Designing an antibody Fv against a Paenibacillus GRAM domain-containing protein

Target sequence: MSWIAAQSYYKVERILTGTEMKAVKEPRQMLLYDGHLQTKRRSFPLDEVHDLSFRPMGEEGGILYVHTGHGVYAYTVPEDPAAFIEIFKQHTEAK

Starting Fv, numbered sequentially along each chain: VH: EVQLQESGPGLVQPSQSLSITCTVSGFSLRKAEIHWVRQSPGKGLEWLGVIFSSGITRYNAAFISRLSISKDNSKSQVFFKMNSLQTNDTAIYFCVRFSDPPTYESYWGQGTLVTVSA VL: DVLMTQTPLSLPVSLGDQASISCRSSQTLLDSDGINYLEWYLQKPGQSPKLLIYKASNRESGVPDRFSGSGSGTDFTLKISRVEAADLGVYYCFQTVKLPLTFGGGTKLEIK

Predicted structure:
Amino acid sequence: MSWIAAQSYYKVERILTGTEMKAVKEPRQMLLYDGHLQTKRRSFPLDEVHDLSFRPMGEEGGILYVHTGHGVYAYTVPEDPAAFIEIFKQHTEAK
Amino acid sequence: EVQLQESGPGLVQPSQSLSITCTVSGFSLRKAEIHWVRQSPGKGLEWLGVIFSSGITRYNAAFISRLSISKDNSKSQVFFKMNSLQTNDTAIYFCVRFSDPPTYESYWGQGTLVTVSA
Amino acid sequence: DVLMTQTPLSLPVSLGDQASISCRSSQTLLDSDGINYLEWYLQKPGQSPKLLIYKASNRESGVPDRFSGSGSGTDFTLKISRVEAADLGVYYCFQTVKLPLTFGGGTKLEIK
Repeated sequence: MSWIAAQSYYKVERILTGTEMKAVKEPRQMLLYDGHLQTKRRSFPLDEVHDLSFRPMGEEGGILYVHTGHGVYAYTVPEDPAAFIEIFKQHTEAK
Repeated sequence: EVQLQESGPGLVQPSQSLSITCTVSGFSLRKAEIHWVRQSPGKGLEWLGVIFSSGITRYNAAFISRLSISKDNSKSQVFFKMNSLQTNDTAIYFCVRFSDPPTYESYWGQGTLVTVSA
Repeated sequence: DVLMTQTPLSLPVSLGDQASISCRSSQTLLDSDGINYLEWYLQKPGQSPKLLIYKASNRESGVPDRFSGSGSGTDFTLKISRVEAADLGVYYCFQTVKLPLTFGGGTKLEIK
């Protein structure tokens, strides 16, 4: 199985170090395959993904939303995912 | 029954182009990704590239400057073109449907021998 | 590119022997979904490769249970508990986690 495109995202974990709370970014990838969208914890069949959208959050990054019939899933991205969204739309609209 | 069959020229002269047609049956090319793999004595099995169901392509970087993959869904055909062949491009060329979930199956054509000889 | 290293290159056996083939990758084949994207193929003389094992340890339909795959991450093994004549040929490991897709160099299982 081979992927068409990849989008970096991260999960912020709060960890206690001694008496200090620290935020640690865990890097992850979102992978677009021929038939599904794969994240670390979830696999989305493409026929269940209605749209991908992006909300900028002040800096270069923001929130990438995966819109499905079962809900909307949010992923924190370090940069504008416009290229990834474009490839997703090209792939799903051509089918 | 899923089948893939390659049709190629057999013999090619150095610096010429190679064109191979993969004809498929038993599945919809519109819903499948098709890969190209070659086998040679010197390099074994090498993955060359893929055309996805949508027509998006990805190529092995070693071949990207001279390789083009396209298809015609209505004819159930995938087209492989590679330019500037040299003797070390002599190989058996396969078109392959690698398995998609939930069917972890792999369907290979018979392969077509391409000999590059002066 | 993910480099796939198979050992041994040649594995002479007697019929009925146990055989073990190693495949090591230069990068993890364990993807974010917890799956090892490693396959084993058998190519008999004059034939195309045939899938034996997918996801490191799952047998393809029709593959006898004397074939077993194991391992995770970067280190994988295919075992054949009782070699039969039909098992002779060249075995390849194959990774599908990252483009370009890559094969091991092959292990020839042959009679002593």

Every structure and every effect on binding described here is computed, not measured.

Problem: Describe the change in predicted affinity resulting from VH S54N with VL D31P/D33N.

Solution: Predicted affinity falls sharply. In the starting design, VH S54 hydrogen-bonds to target H91, VL D31 hydrogen-bonds to target Y33, and VL D33 rests against target Q38. The candidate cannot be placed reliably on the target, so its new contacts are unknown. The starting design stays.

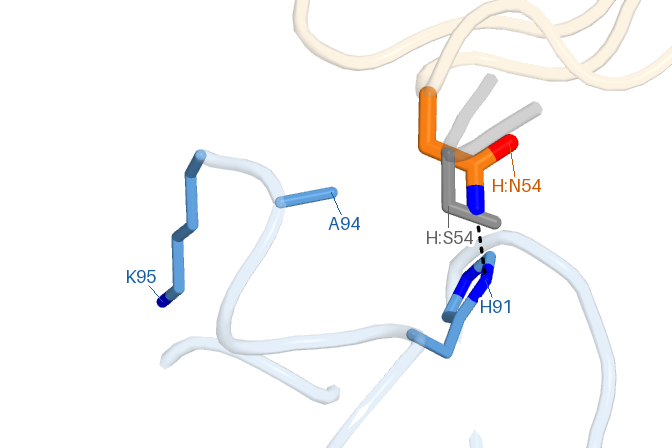
VH S54N near target H91, A94 and K95, with the old side chain gray, the new one orange and target residues blue. Only one of the repeated predictions is pictured each time, with dashes for its possible hydrogen bonds; the discussion ignores those that don't recur across predictions.

Problem: What does VH E33F/F52A/P101I do to predicted affinity?

Solution: It lowers it greatly, and the edits are dropped. VH E33 originally sits by the like-charged target D34, VH F52 covers target S2, I4 and D34, and VH P101 meets target M1. No dependable complex emerges. Losing the ring at VH 52 may outweigh any relief of charge repulsion.

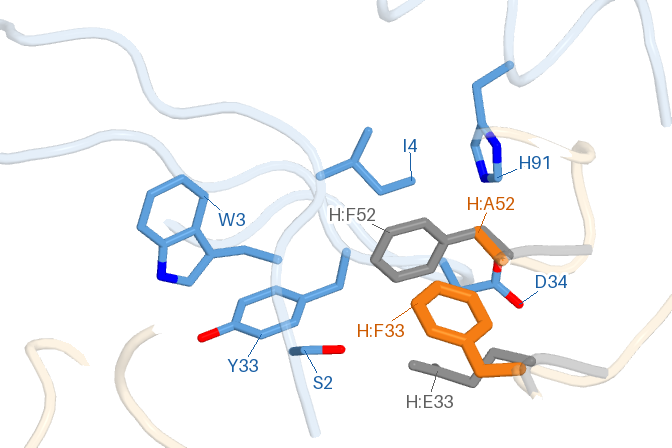
VH E33F/F52A overlaid on the earlier pose, near target S2, I4 and D34.

Problem: If we introduce VH F52W/F98L with VL S32T/L99N, should we expect the binder to improve?

Solution: Yes, improvement is expected, and this becomes the best design so far. The larger ring of VH W52 keeps the phenylalanine's contacts and adds target W3, whose backbone gains a hydrogen bond from VH R58. VH L98 and Y104 now lie against target M1. VL T32 trades target T39 and K40 for R28, while VL N99 loses target S2. Fuller coverage of the target's N-terminus may explain the gain, though no edit is isolated.

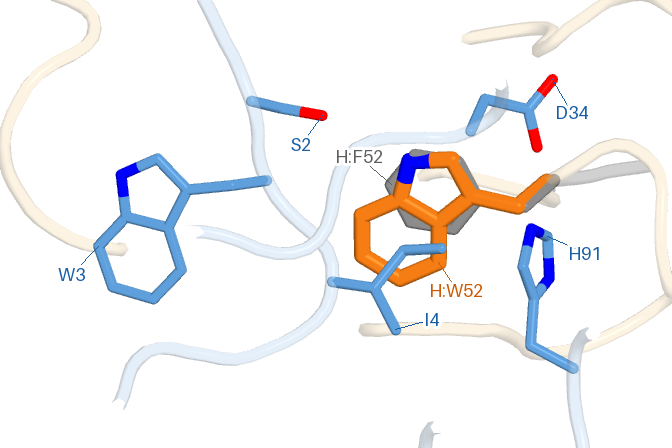
VH F52W beside target S2, W3, I4 and D34.

Problem: Is the VH W52L/S53T/S54D candidate a weaker or stronger partner than the best design so far?

Solution: Much weaker, by prediction, so it is set aside. Its binding geometry is uncertain. The edits remove the ring over target S2 to I4 and replace the serines that hydrogen-bond to target D34, K95 and H91. An added acid may also be unwelcome near target D34.

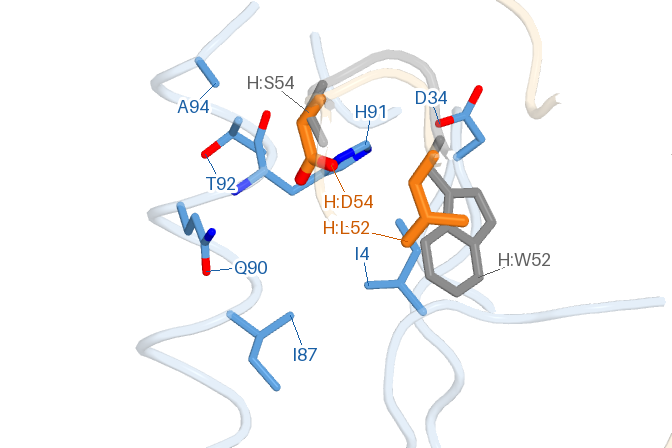
VH W52L/S54D overlaid on the earlier pose, near target I4, D34 and H91.

Problem: Describe the change in predicted affinity resulting from VH S54L/L98I with VL D31R/T96S.

Solution: Predicted affinity falls steeply, and the candidate is discarded. Beforehand, VH L98 and VL T96 contact target M1, and VL D31 grazes target Q29. A leucine side chain cannot reproduce the hydrogen bond from VH S54 to target H91, but without a trustworthy structure the cause remains open.

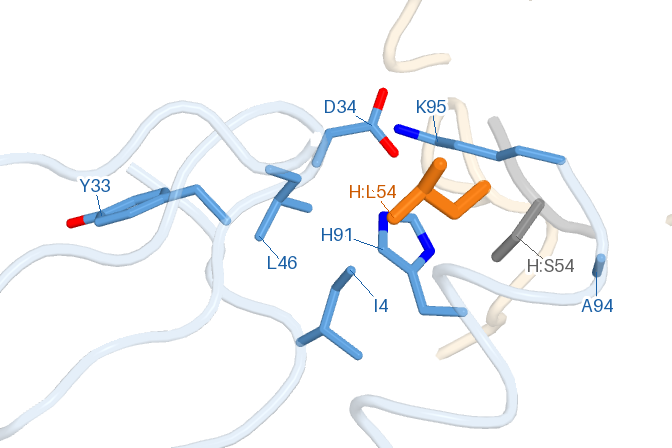
VH S54L overlaid on the earlier pose, near target H91, A94 and K95.

Problem: What does VH R58I/L98P with VL Y37M do to predicted affinity?

Solution: It lowers it severely, so nothing carries forward. VH I58 touches target I4 but loses arginine's hydrogen bonds to the backbone of target W3 and I4. VH positions 98 and 104 release target M1, and VH D100 loses target G35 and H36. VL 37 shifts its faint contact from target L31 and Y33 to M1. The lost backbone bonds plausibly contribute.

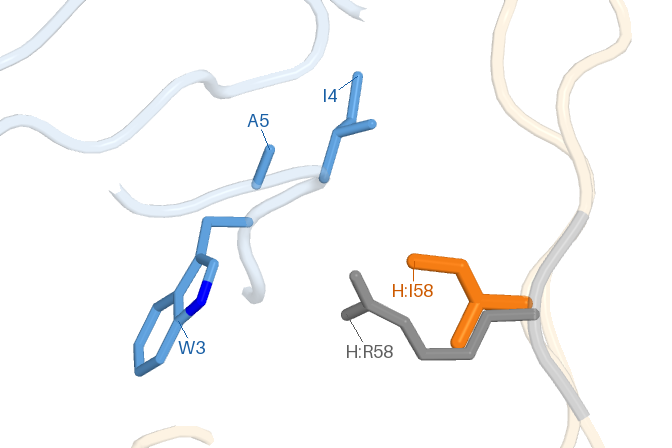
VH R58I beside target W3, I4 and A5.

Problem: If we introduce VH S54D/I56S with VL E60A, should we expect improvement?

Solution: No, expect a large decline. The candidate has no reliable placement and is dropped. VH S54 normally bonds to target H91, while VH I56 nestles against target I4, Q90 and H91, a patch that a small, polar serine probably fills poorly. VL E60 has no lasting target contact to lose.

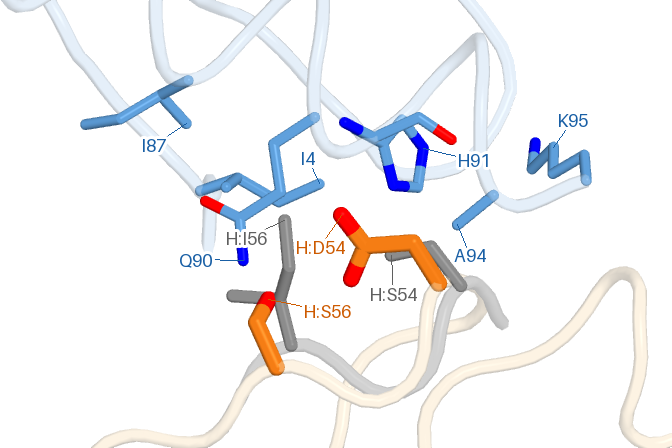
VH S54D/I56S overlaid on the earlier pose, near target I4, Q90 and H91.

Problem: Does VH S53P/P101T with VL L101F make a weaker or stronger partner?

Solution: A far weaker one is predicted, and it is not kept. Before the edits, VH S53 bonds to target D34 and K95, VH P101 meets target M1, Y33 and H36, and VL L101 brushes target S2. The new arrangement is unresolved, but proline lacks both the hydroxyl and the backbone NH that suit serine to an aspartate partner.

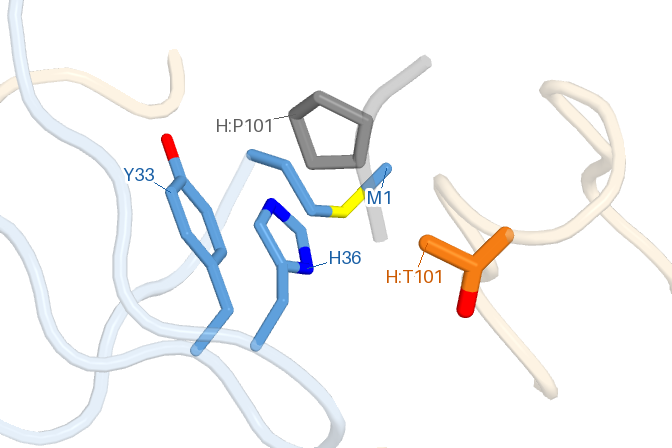
VH P101T overlaid on the earlier pose, near target M1, Y33 and H36.

Problem: Describe the change in predicted affinity resulting from VH E33F/W52A/S53T/S99F.

Solution: Predicted affinity falls heavily, and the best design so far stands. VH E33, W52 and S53 surround target D34, while VH S99 skims target M1. The candidate yields no credible complex. As with the earlier alanine at VH 52, rings added elsewhere apparently cannot make up for the one removed.

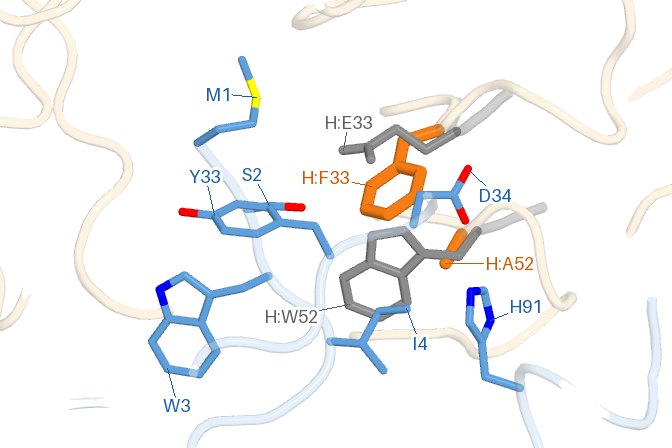
VH E33F/W52A overlaid on the earlier pose, near target W3, I4 and D34.

Problem: What does VH L98I/Y104S with VL Y37R do to predicted affinity?

Solution: It raises it, making this the best design so far. VH D100 now hydrogen-bonds to target H36 instead of simply resting against it. Yet VH I98 only grazes target M1, VH S104 loses that contact, and VL R37, like the tyrosine before it, hardly reaches target Y33. The new bond may help, but the contacts do not clearly explain the gain.

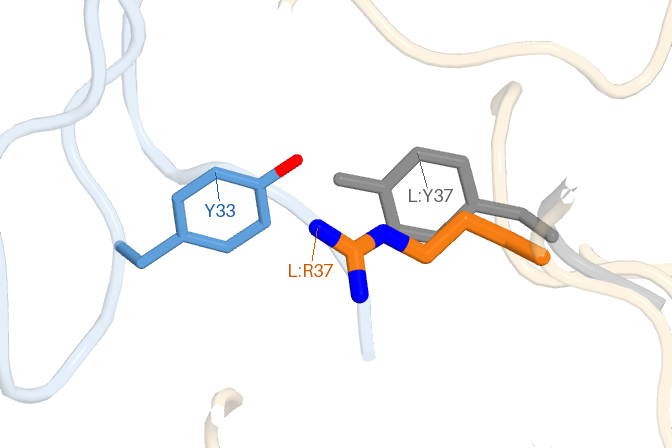
VL Y37R near target Y33, with the old binder overlaid on the new pose.

Problem: If we introduce VH E33D with VL D31R/D33E/T96L, should we expect improvement?

Solution: No, expect a steep decline, so the edits are discarded. VH E33D retains the negative charge that lies near target D34. The replaced VL residues make only glancing contacts, with target M1, L31, Y33 and Q38 to K40. These explain little, and the candidate's own contacts cannot be assigned.

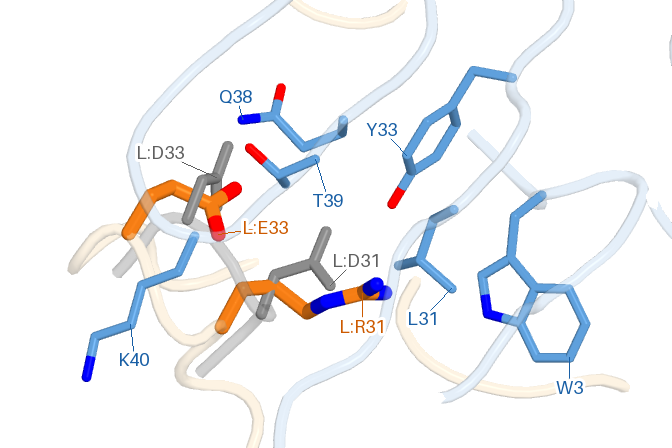
VL D31R/D33E overlaid on the earlier pose, near target L31, Y33, Q38 and K40.

Problem: Does VH W52Y with VL D31M/T32R make a weaker or stronger partner?

Solution: Weaker, the prediction suggests, and it is not adopted. VH Y52 keeps the hydrogen bond to the target S2 backbone and still covers target I4 and D34, but loses packing against target S2 and W3. VH R58 also loses its bond to target W3. VL M31 remains peripheral, while VL R32 bonds to the target P27 backbone and leans on target R28 and K40. Those gains seem insufficient to offset the smaller ring.

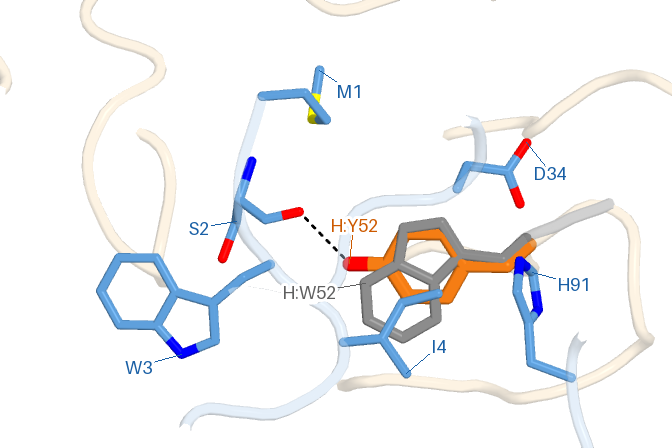
VH W52Y beside target S2, W3, I4 and D34.

Problem: Describe the change in predicted affinity resulting from VH R58M/I98K/D100V.

Solution: Predicted affinity falls drastically, and the candidate, which has no well-defined fit, is dropped. VH R58 normally bonds to the backbone of target W3 and I4, and VH D100 to target G35 and H36. Nonpolar replacements presumably forfeit both anchors, while VH I98K puts a charge at a position bordering target M1.

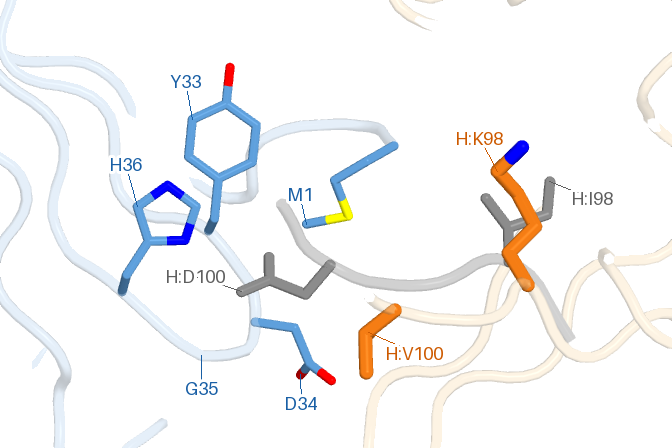
VH I98K/D100V overlaid on the earlier pose, near target M1, G35 and H36.

Problem: What does VH A32V/P101F with VL T32Y/T96I do to predicted affinity?

Solution: Nothing meaningful; predicted affinity holds steady, and the best design so far remains. VH F101 keeps target H36 and exchanges target M1 for S43. VL I96 gains a backbone hydrogen bond with target M1, and bonds form from VH E33 to target D34 and from VL N99 to target S2. However, VH W52 and D100 lose their hydrogen bonds, while VH V32 and VL Y32 stay marginal. Gains and losses appear to cancel.

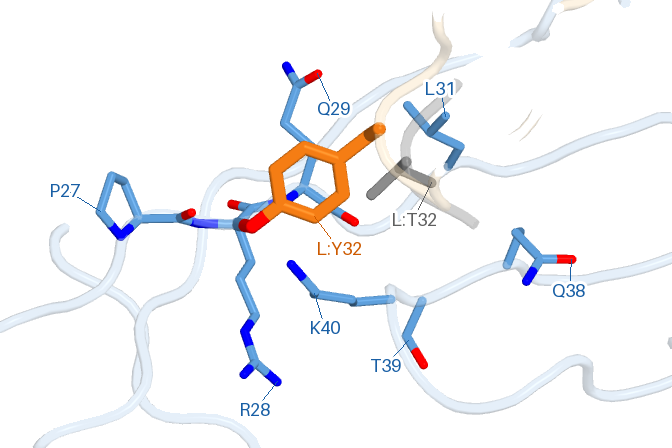
VL T32Y near target Q29, L31 and K40.

Problem: If we introduce VH K31L/W52F with VL T32S, should we expect improvement?

Solution: No, expect a major decline. The candidate lacks a convincing bound structure and is set aside. VH K31 only skims target D34, and VL T32 only skims target Q29, L31 and K40. Phenylalanine is smaller than tryptophan and has no ring NH to offer the target S2 backbone, which may matter, as may removing a positive charge near target D34.

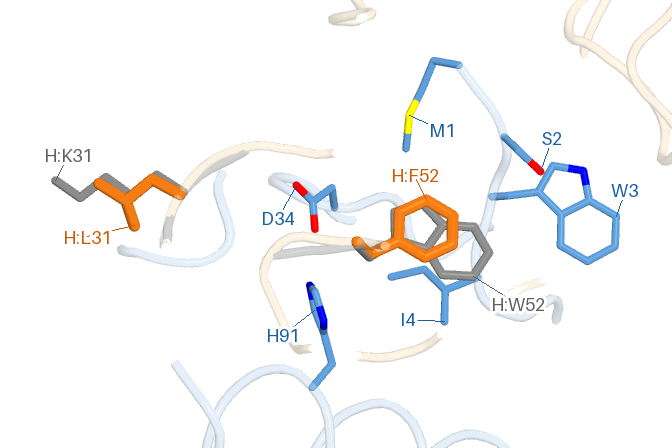
VH K31L/W52F overlaid on the earlier pose, near target S2, W3 and D34.

Problem: Does VH R58Q/D100F/P101V with VL D33T make a weaker or stronger partner?

Solution: A much weaker one, as modelled, so it is not kept. VH Q58 holds the backbone of target I4 but not W3. VH F100 swaps hydrogen bonds to target G35 and H36 for packing against target S2 and Y33, and VH V101 trades target M1 for Y33. VL T33 stays peripheral. VL T96 gains bonds to target S2 as VH W52 loses its own. The new contacts seem poor substitutes for the polar anchors.

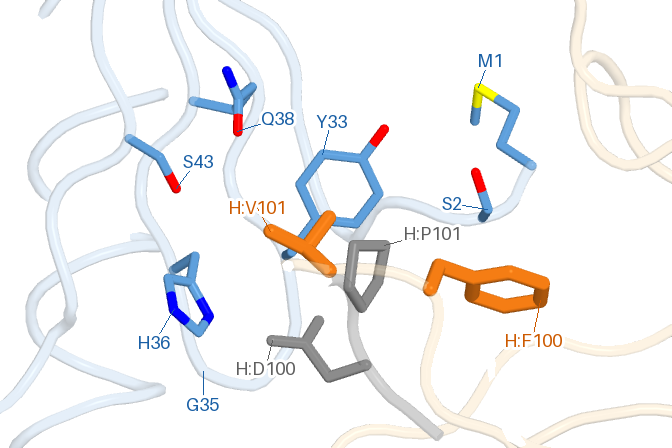
VH D100F/P101V beside target S2, Y33, G35 and H36.

The best design overall carries VH F52W/F98I/Y104S and VL S32T/Y37R/L99N. Its interface is modelled with confidence, and it is predicted to bind far better than the starting Fv.

Final sequence: VH: EVQLQESGPGLVQPSQSLSITCTVSGFSLRKAEIHWVRQSPGKGLEWLGVIWSSGITRYNAAFISRLSISKDNSKSQVFFKMNSLQTNDTAIYFCVRISDPPTSESYWGQGTLVTVSA VL: DVLMTQTPLSLPVSLGDQASISCRSSQTLLDTDGINRLEWYLQKPGQSPKLLIYKASNRESGVPDRFSGSGSGTDFTLKISRVEAADLGVYYCFQTVKNPLTFGGGTKLEIK

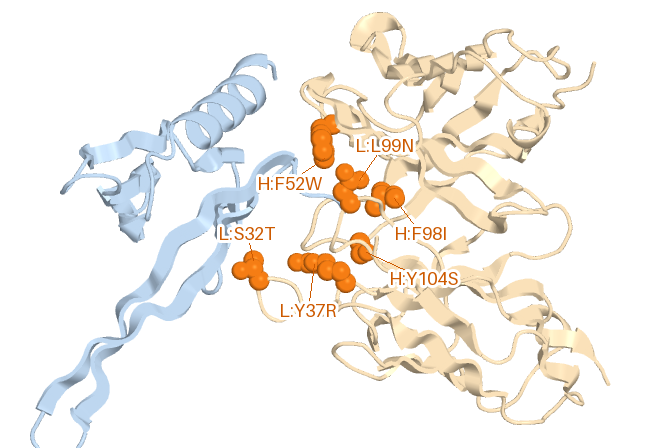
The whole final complex, with the target pale blue, the binder pale orange and side chains that differ from the start as orange spheres.

The predictions favor a binder that grips the target's N-terminus, its D34 to H36 segment and its helix around H91, mainly through VH. They favor tryptophan at VH 52 to span target S2, W3, I4 and D34, and arginine at VH 58 to hydrogen-bond to the adjoining backbone. Small hydroxyl side chains at VH 53 and 54 suit target D34, K95 and H91, while a hydrophobic isoleucine at VH 56 bridges target I4 and the helix. Aspartate at VH 100 engages target G35 and H36, with VH P101 packing alongside. VL V97 and L101 add support at target W3 and S2.

The predictions disfavor shrinking VH 52, replacing the serines at VH 53 and 54, or exchanging VH R58 and D100 for nonpolar residues. Extra contacts at the rim, around VL 32, show no clear benefit. Because every candidate combines several edits, each of these preferences is an inference.